# Side-chain preferences at the surface of a HepT-like domain

A phenylalanine projects from one helix of the HepT-like domain-containing protein of a Poribacteria bacterium. On one side of it lie alanines and a hydrophobic loop, and on the other threonines and charged residues. This surface is the target of a 64-residue minibinder, which meets it with two helices. All structures and changes in binding described here come from computation, not from measurement.

Target sequence: MNRKRLTQRINDELDKIDGILERIQRGLDNIDVLPVAAREFIENTIATDLADVYRGIENIFLRIAREVDRHVPTGSRWHKNLLAQMTEKRPERLPVISERTSTQLEELLDFRHKVNNIYGKELRYEKTIPHAKLIDSLFANVSKDLNTFTDSLEKREEDA

Starting binder sequence: NPGLTFAEQKYEQGLKAQKRAIRIMKDLTRAQAQIVFNHLKDVMGDDMSDEAKAEFEKRIAKNP

Structure prediction before any mutation:
Amino acid sequence: MNRKRLTQRINDELDKIDGILERIQRGLDNIDVLPVAAREFIENTIATDLADVYRGIENIFLRIAREVDRHVPTGSRWHKNLLAQMTEKRPERLPVISERTSTQLEELLDFRHKVNNIYGKELRYEKTIPHAKLIDSLFANVSKDLNTFTDSLEKREEDA
Amino acid sequence: NPGLTFAEQKYEQGLKAQKRAIRIMKDLTRAQAQIVFNHLKDVMGDDMSDEAKAEFEKRIAKNP
């Protein structure tokens, strides 16, 4: 495993997620100036952007599971098993994220599952705006944990 | 499972959003229409139809 390449790929994905967060913030800034009928349009876009944020973070975890752990969860619960795997200390690496960050991410995963159920129904989901208002702080926690993780991985003497 | 891929789901949602945006355009000020147009461009990118772009540009123009 090339640890510098892994770190570069993680940072590339984090940069993509930052772009999504900027769109979410633009939506939040604009929603109050639109008539009620147009607010749903913006809120539904925010909901899919929040799901895309989780997908981007999950892609990072999948890369770590594949390239570092050499074990990728499968089966019907793989989303939650992957998240739990990222909190575990393993022979080859420290925990990727804290238990607190994992709890926050599980809430976002549950939101993503809910949004996927209503996605084609054109329904507003009332929890969208609360999640959108918290996403910057959640992503800050994820970014901090990932930076600590990649720093620890690059400092280890272990050959991959 | 006949479920759509993620890309197919985003494309279909974009088409619905485009139709919805056109339907409500008469209820928007020019400034509000610009906000919706910018947002739709962010969401759809190149998938936004030329006809829809033209409708928004016409609505936003100060000298129609």

Each variant is made from, and compared with, the baseline, meaning the best design so far. Substitutions are always in the binder.

## The target loop and the neighbouring helix

Changing Gln32 to Glu, in the binder's second helix, is predicted to strengthen binding greatly. The glutamine packs against target Leu34 and hydrogen-bonds to the backbone of Val33. Glutamate gives up that bond but lies against both Leu34 and Pro35, while binder Ala21 comes to touch target Phe41. The variant becomes the baseline.

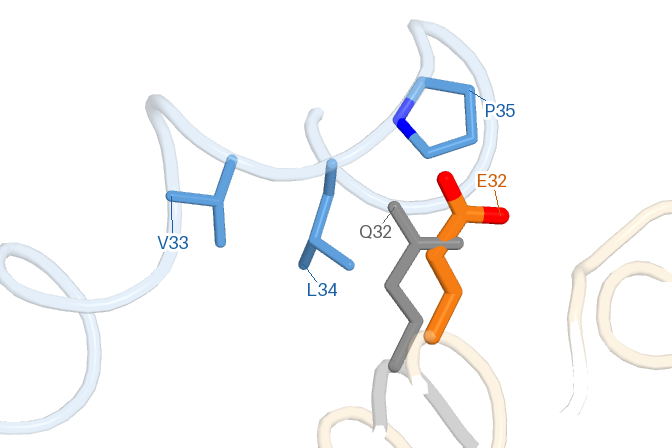
Gln32 to Glu beside target Val33, Leu34 and Pro35, with the old side chain gray, the new one orange and the target blue. Each close-up shows one of several predicted models, with close polar atoms joined by dashes; some don't hold up in repeat predictions, and the text doesn't count them.

With Glu32 to Arg, computed binding goes down sharply. Arginine keeps the packing on target Leu34 and Pro35 and restores the bond to Val33. Since both residues that make this bond fare worse than glutamate, negative charge may matter more here, although no salt bridge appears.

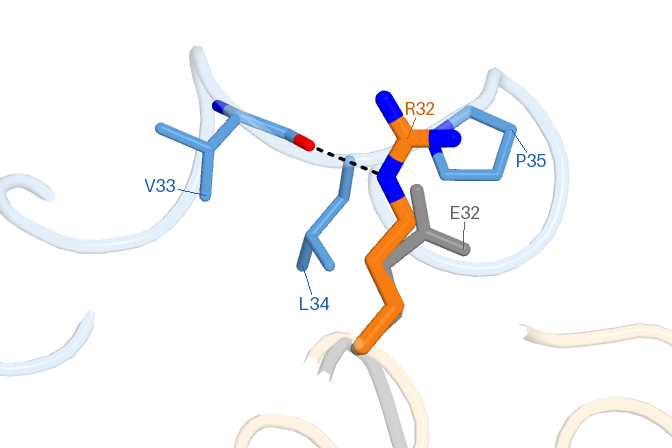
Glu32 to Arg beside target Val33, Leu34 and Pro35.

Further along the same helix, His39 to Ile is predicted to impair binding severely. Histidine rests on target Ile42 and hydrogen-bonds to Thr45. Isoleucine touches Phe41 and Ile42 but has no polar group for the threonine, a likely source of the loss.

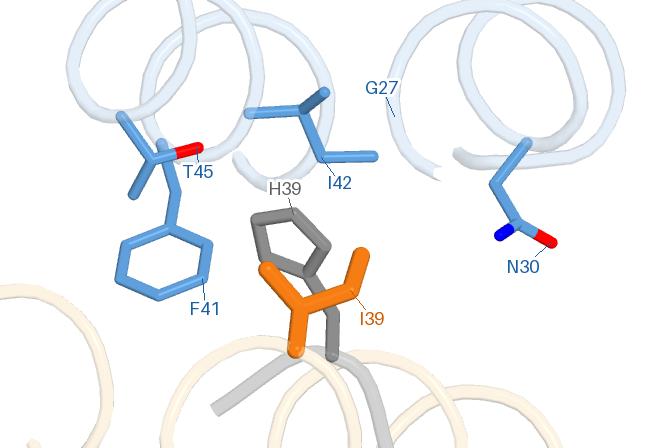
His39 to Ile among target Gly27, Asn30, Phe41, Ile42 and Thr45.

## Around target Phe41

Combining Asn1 to Ser, Phe6 to Ser and Arg20 to Lys reduces predicted binding. Position 1 has no lasting contact either way. In the first helix, Ser6 only grazes target Arg55, on which the phenylalanine packs, and Lys20 stays on target Phe41 without the arginine's salt bridge to Glu40. These effects cannot be separated.

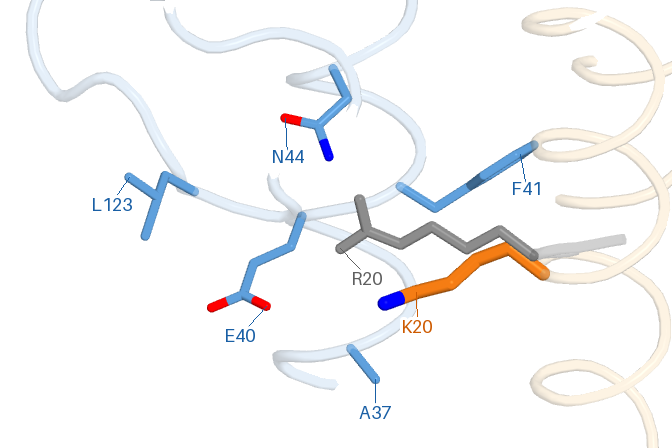
Arg20 to Lys near target Ala37, Glu40, Phe41, Asn44 and Leu123.

Gln13 to Leu, Ile24 to Glu and Val36 to Ala together bring a large fall in computed binding, and the binder can no longer be placed reliably. In the baseline, Gln13 brushes target Thr48, Ile24 covers Ala37, Ala38 and Phe41, and Val36 also meets Phe41. Adding charge and removing bulk at this nonpolar patch plausibly disrupts it, though no single substitution can be blamed.

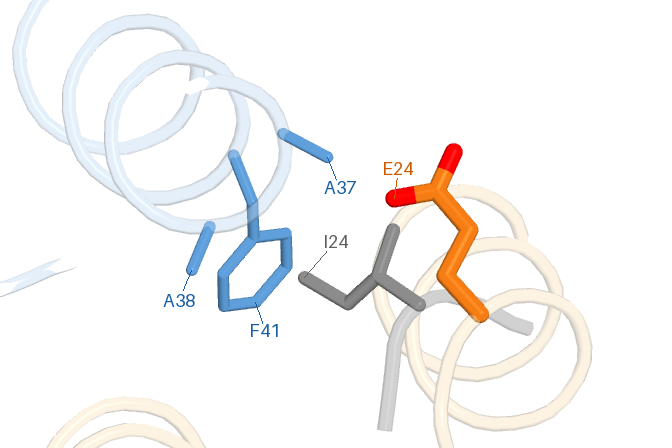
Ile24 to Glu, laid onto the earlier design's pose, near target Ala37, Ala38 and Phe41.

For Arg20 to Glu alone, predicted binding is improved. The position still packs on target Phe41, which binder His39 now touches too, but the salt bridge to target Glu40 disappears. The contacts do not readily explain the gain. Glu20 is carried forward.

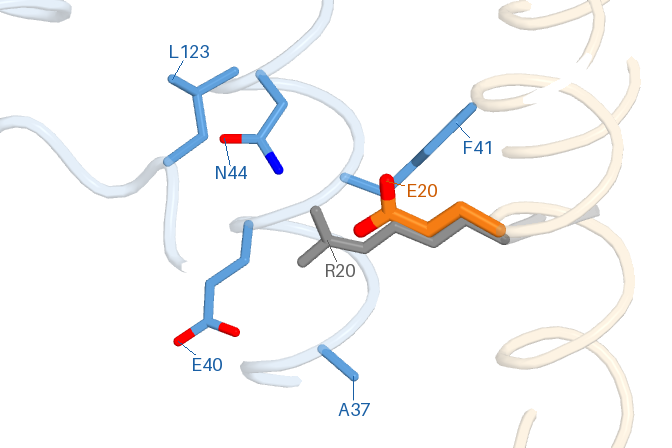
Arg20 to Glu near target Ala37, Glu40, Phe41, Asn44 and Leu123.

A variant with Phe6 to Leu, Ile35 to Ser and Leu40 to Gly is predicted to weaken binding markedly. Leu6 still packs on target Arg55, and position 40 remains marginal to Phe41, but Ser35 keeps only Leu34 of the isoleucine's partners, losing Asn30. The binder shifts, bringing its Glu20 close to the like-charged target Glu40. Both lost packing and a helix loosened by glycine could contribute.

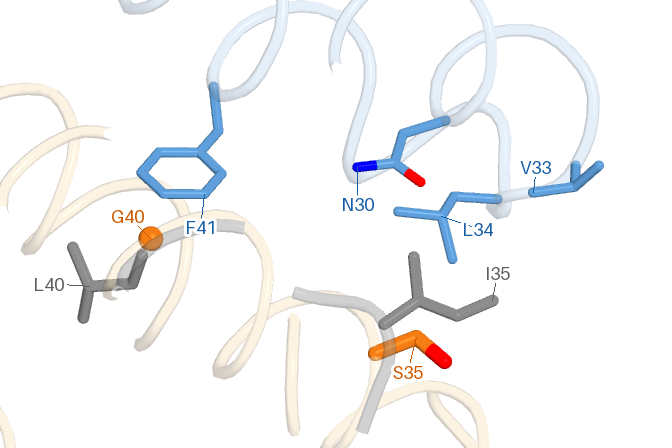
Ile35 to Ser and Leu40 to Gly with target Asn30, Val33, Leu34 and Phe41.

## Along the target helix towards Arg55

Computed binding goes down when Phe6 to Asn, Lys10 to Gln and Ala17 to Gly are made together. Asn6 leaves target Arg55, and neutral Gln10 cannot keep the lysine's salt bridge to Asp52. Position 17 only skims target Phe41 before and after. The loosening at the charged end of the site may be responsible.

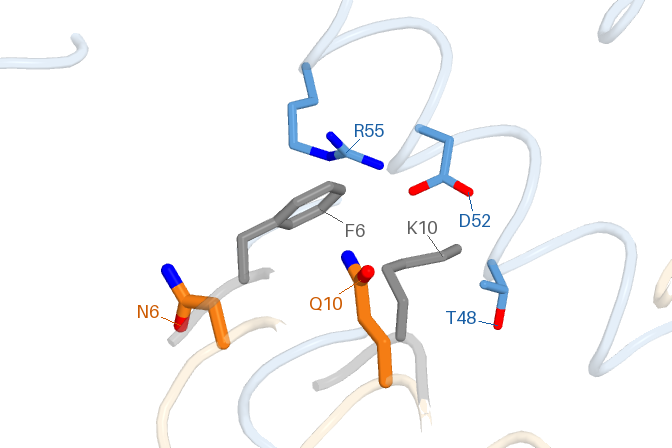
Lys10 to Gln and Phe6 to Asn near target Thr48, Asp52 and Arg55.

The combination of Glu12 to Ile, Ala17 to Phe and Arg30 to Lys is predicted to improve binding. Positions 12 and 30 have no steady partner in either form. Where alanine hardly reaches target Phe41, the new ring spreads across Phe41, Asn44, Thr45 and Thr48. It is a plausible contributor, but is not tested alone here. All three substitutions enter the baseline.

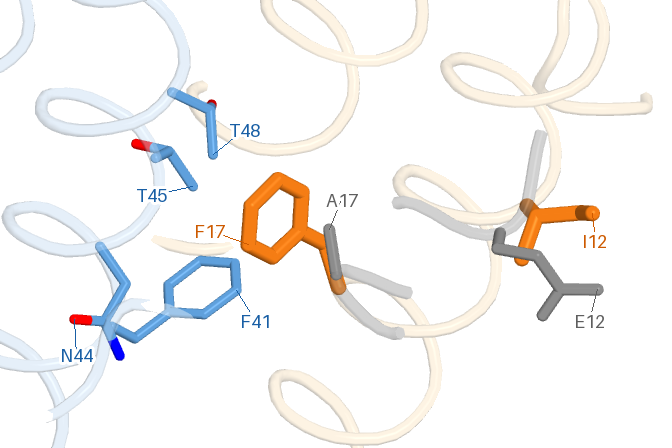
Ala17 to Phe and Glu12 to Ile, shown with target Phe41, Asn44, Thr45 and Thr48.

## The binder's second helix and connecting loop

Ile35 to Val leaves predicted binding essentially unchanged. Valine packs on target Asn30 and Leu34 just as isoleucine does, suggesting that either branched side chain suffices. The baseline keeps isoleucine.

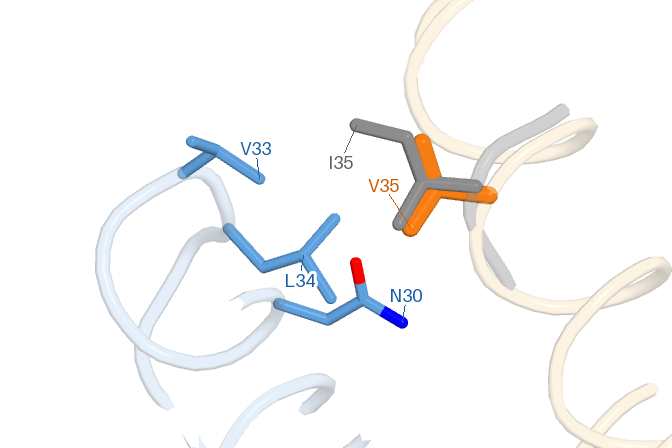
Ile35 to Val beside target Asn30, Val33 and Leu34.

With Glu20 to Asp, Glu32 to Arg and His39 to Phe, predicted binding is greatly reduced. The shorter Asp20 scarcely reaches target Phe41, and Arg32 again bonds to the Val33 backbone. Phe39 extends its packing to target Arg23 and Gly27 but cannot hydrogen-bond to Thr45. Arg32 is costly by itself, so the share of the other two is uncertain.

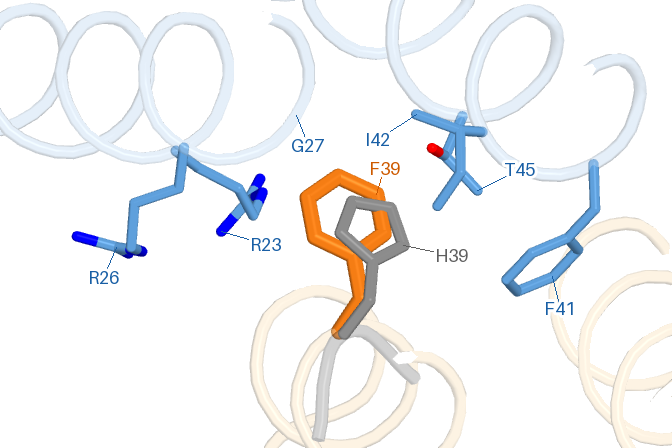
His39 to Phe among target Arg23, Arg26, Gly27, Phe41, Ile42 and Thr45.

In the loop joining the binder's helices, Leu28 to Trp sends computed binding steeply down. Tryptophan adds target Ala37 to the leucine's contacts with Pro35 and Ala38, but binder Ile24 loses its hold on Ala38. The large ring appears to crowd its neighbour.

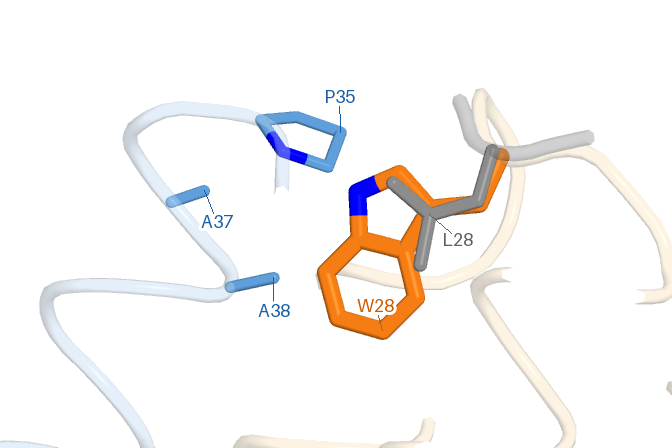
Leu28 to Trp against target Pro35, Ala37 and Ala38.

## The centre of the site and its flanks

Phe17 to Leu is predicted to weaken binding. Leucine retains target Phe41 but loses Asn44, Thr45 and Thr48, and the salt bridge from binder Lys10 to target Asp52 also goes. Hydrophobicity alone seems insufficient on this partly polar surface.

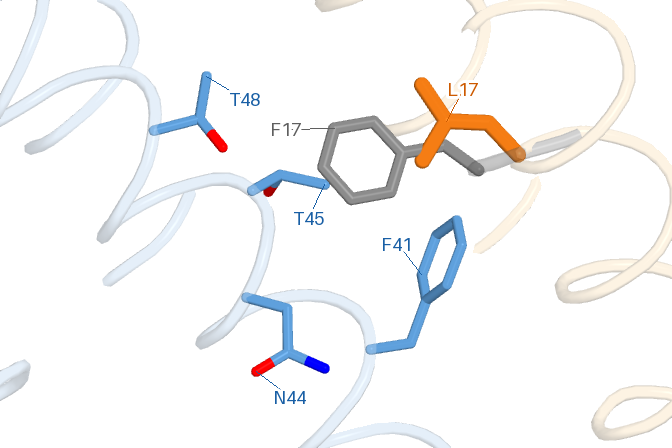
Phe17 to Leu over target Phe41, Asn44, Thr45 and Thr48.

Asp42 to Pro causes a large drop in predicted binding. Proline still touches target Arg23 but forfeits the salt bridge to Arg26, and binder Val43 moves off target Thr45. Lacking a backbone amide hydrogen, proline may also distort the second helix.

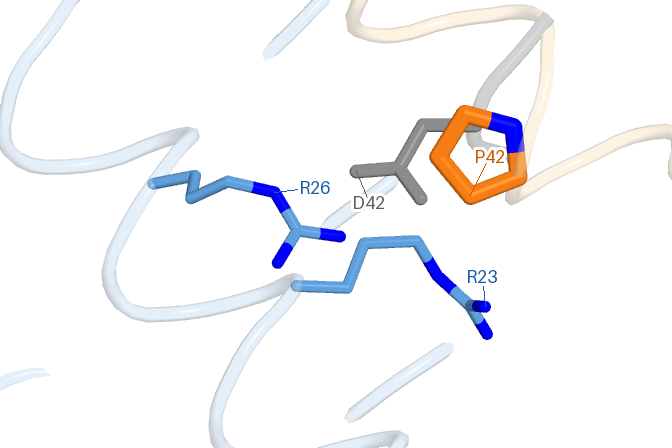
Asp42 to Pro beside target Arg23 and Arg26.

Val36 to Asp is predicted to impair binding heavily, and no dependable arrangement of the complex emerges. Valine packs on target Phe41, and a carboxylate in its place would probably be shielded from water with nothing to balance its charge.

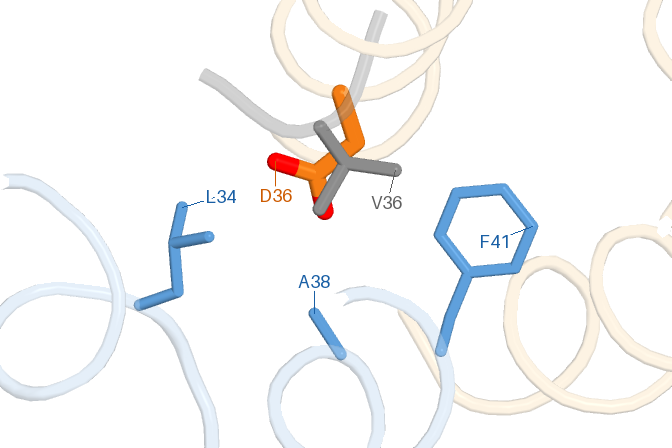
Val36 to Asp near target Leu34, Ala38 and Phe41.

Computed binding goes down for Ile24 to Leu, Leu28 to Val and Ile35 to Tyr in combination. Leu24 preserves the contacts with target Ala37, Ala38 and Phe41. Val28, however, loses Ala38 and hardly meets Pro35, while Tyr35 keeps Leu34 and trades Asn30 for Ile42. A poorer fit around the target loop is a reasonable inference.

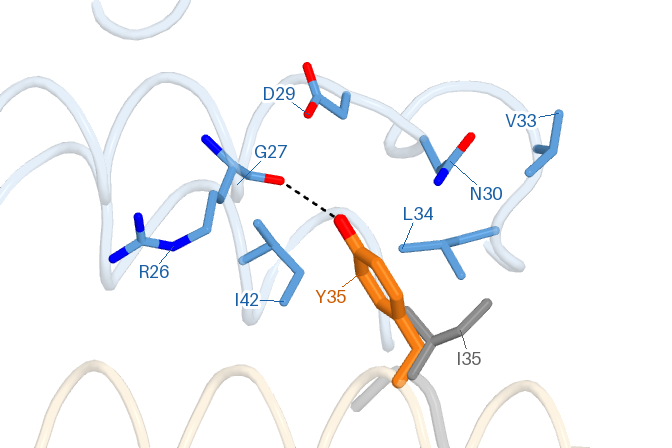
Ile35 to Tyr among target Arg26, Gly27, Asp29, Asn30, Val33, Leu34 and Ile42.

Phe6 to Arg makes no appreciable difference to predicted binding. Arginine still packs on target Arg55 and gains a salt bridge to Asp52, which repulsion between the arginines may offset. Phenylalanine stays in the baseline.

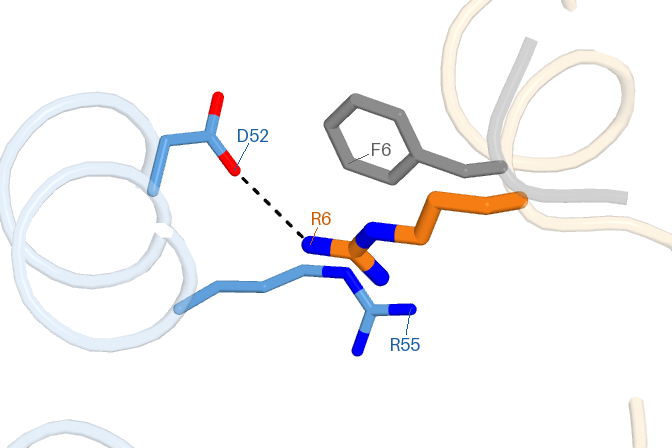
Phe6 to Arg beside target Asp52 and Arg55.

For Leu28 to Tyr, predicted binding is reduced. Tyrosine keeps the packing on target Pro35 and Ala38 and adds a hydrogen bond to the Ala38 backbone. The contacts do not account for the decline, though the result with tryptophan also suggests that large rings fit poorly here.

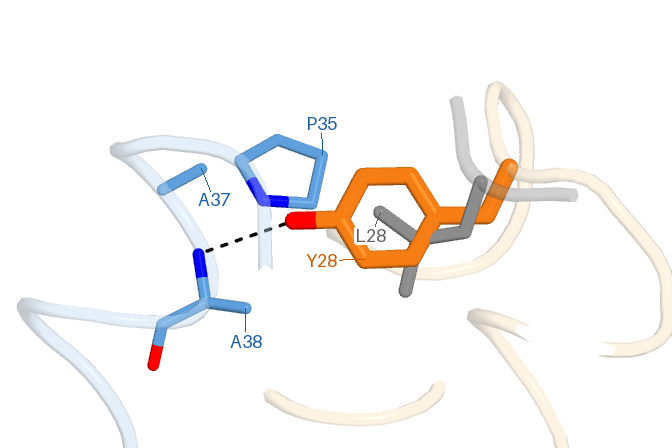
Leu28 to Tyr against target Pro35, Ala37 and Ala38.

With Phe17 to Gln, computed binding holds about level, although glutamine packs only on target Thr45. An aromatic ring is therefore not essential. Phenylalanine and glutamine both reach Thr45 whereas leucine does not, which may explain the difference. The baseline keeps phenylalanine.

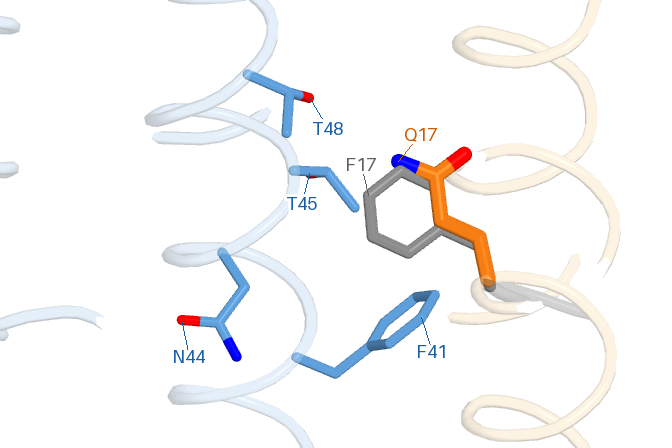
Phe17 to Gln over target Phe41, Asn44, Thr45 and Thr48.

## What the predictions favor

The best design carries Glu12 to Ile, Ala17 to Phe, Arg20 to Glu, Arg30 to Lys and Gln32 to Glu. Its interface is modelled with confidence, and its predicted binding is far stronger than at the start.

Final binder sequence: NPGLTFAEQKYIQGLKFQKEAIRIMKDLTKAEAQIVFNHLKDVMGDDMSDEAKAEFEKRIAKNP

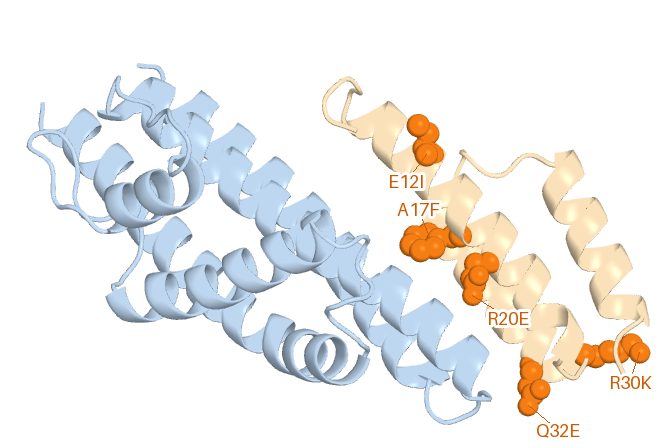
The final complex, with the target pale blue, the binder pale orange and the side chains that differ from the start as orange spheres.

The predictions favor a nonpolar cover for target Phe41 and the nearby alanines, supplied by binder Ala21, Ile24 and Val36. Against the target loop they favor leucine at binder position 28, glutamate at 32, and isoleucine or valine at 35. Position 20 does better with glutamate than arginine, and position 17 accepts phenylalanine or glutamine.

Around this centre, the favored design keeps binder His39 bonded to target Thr45, binder Asp42 paired with target Arg26, and binder Lys10 paired with target Asp52, though Lys10 is never varied alone. Phenylalanine or arginine at position 6 can lie against target Arg55.

The predictions argue against charge at binder position 36 and possibly 24, arginine at 32, large rings at 28, leucine at 17, proline at 42, and nonpolar replacements for His39.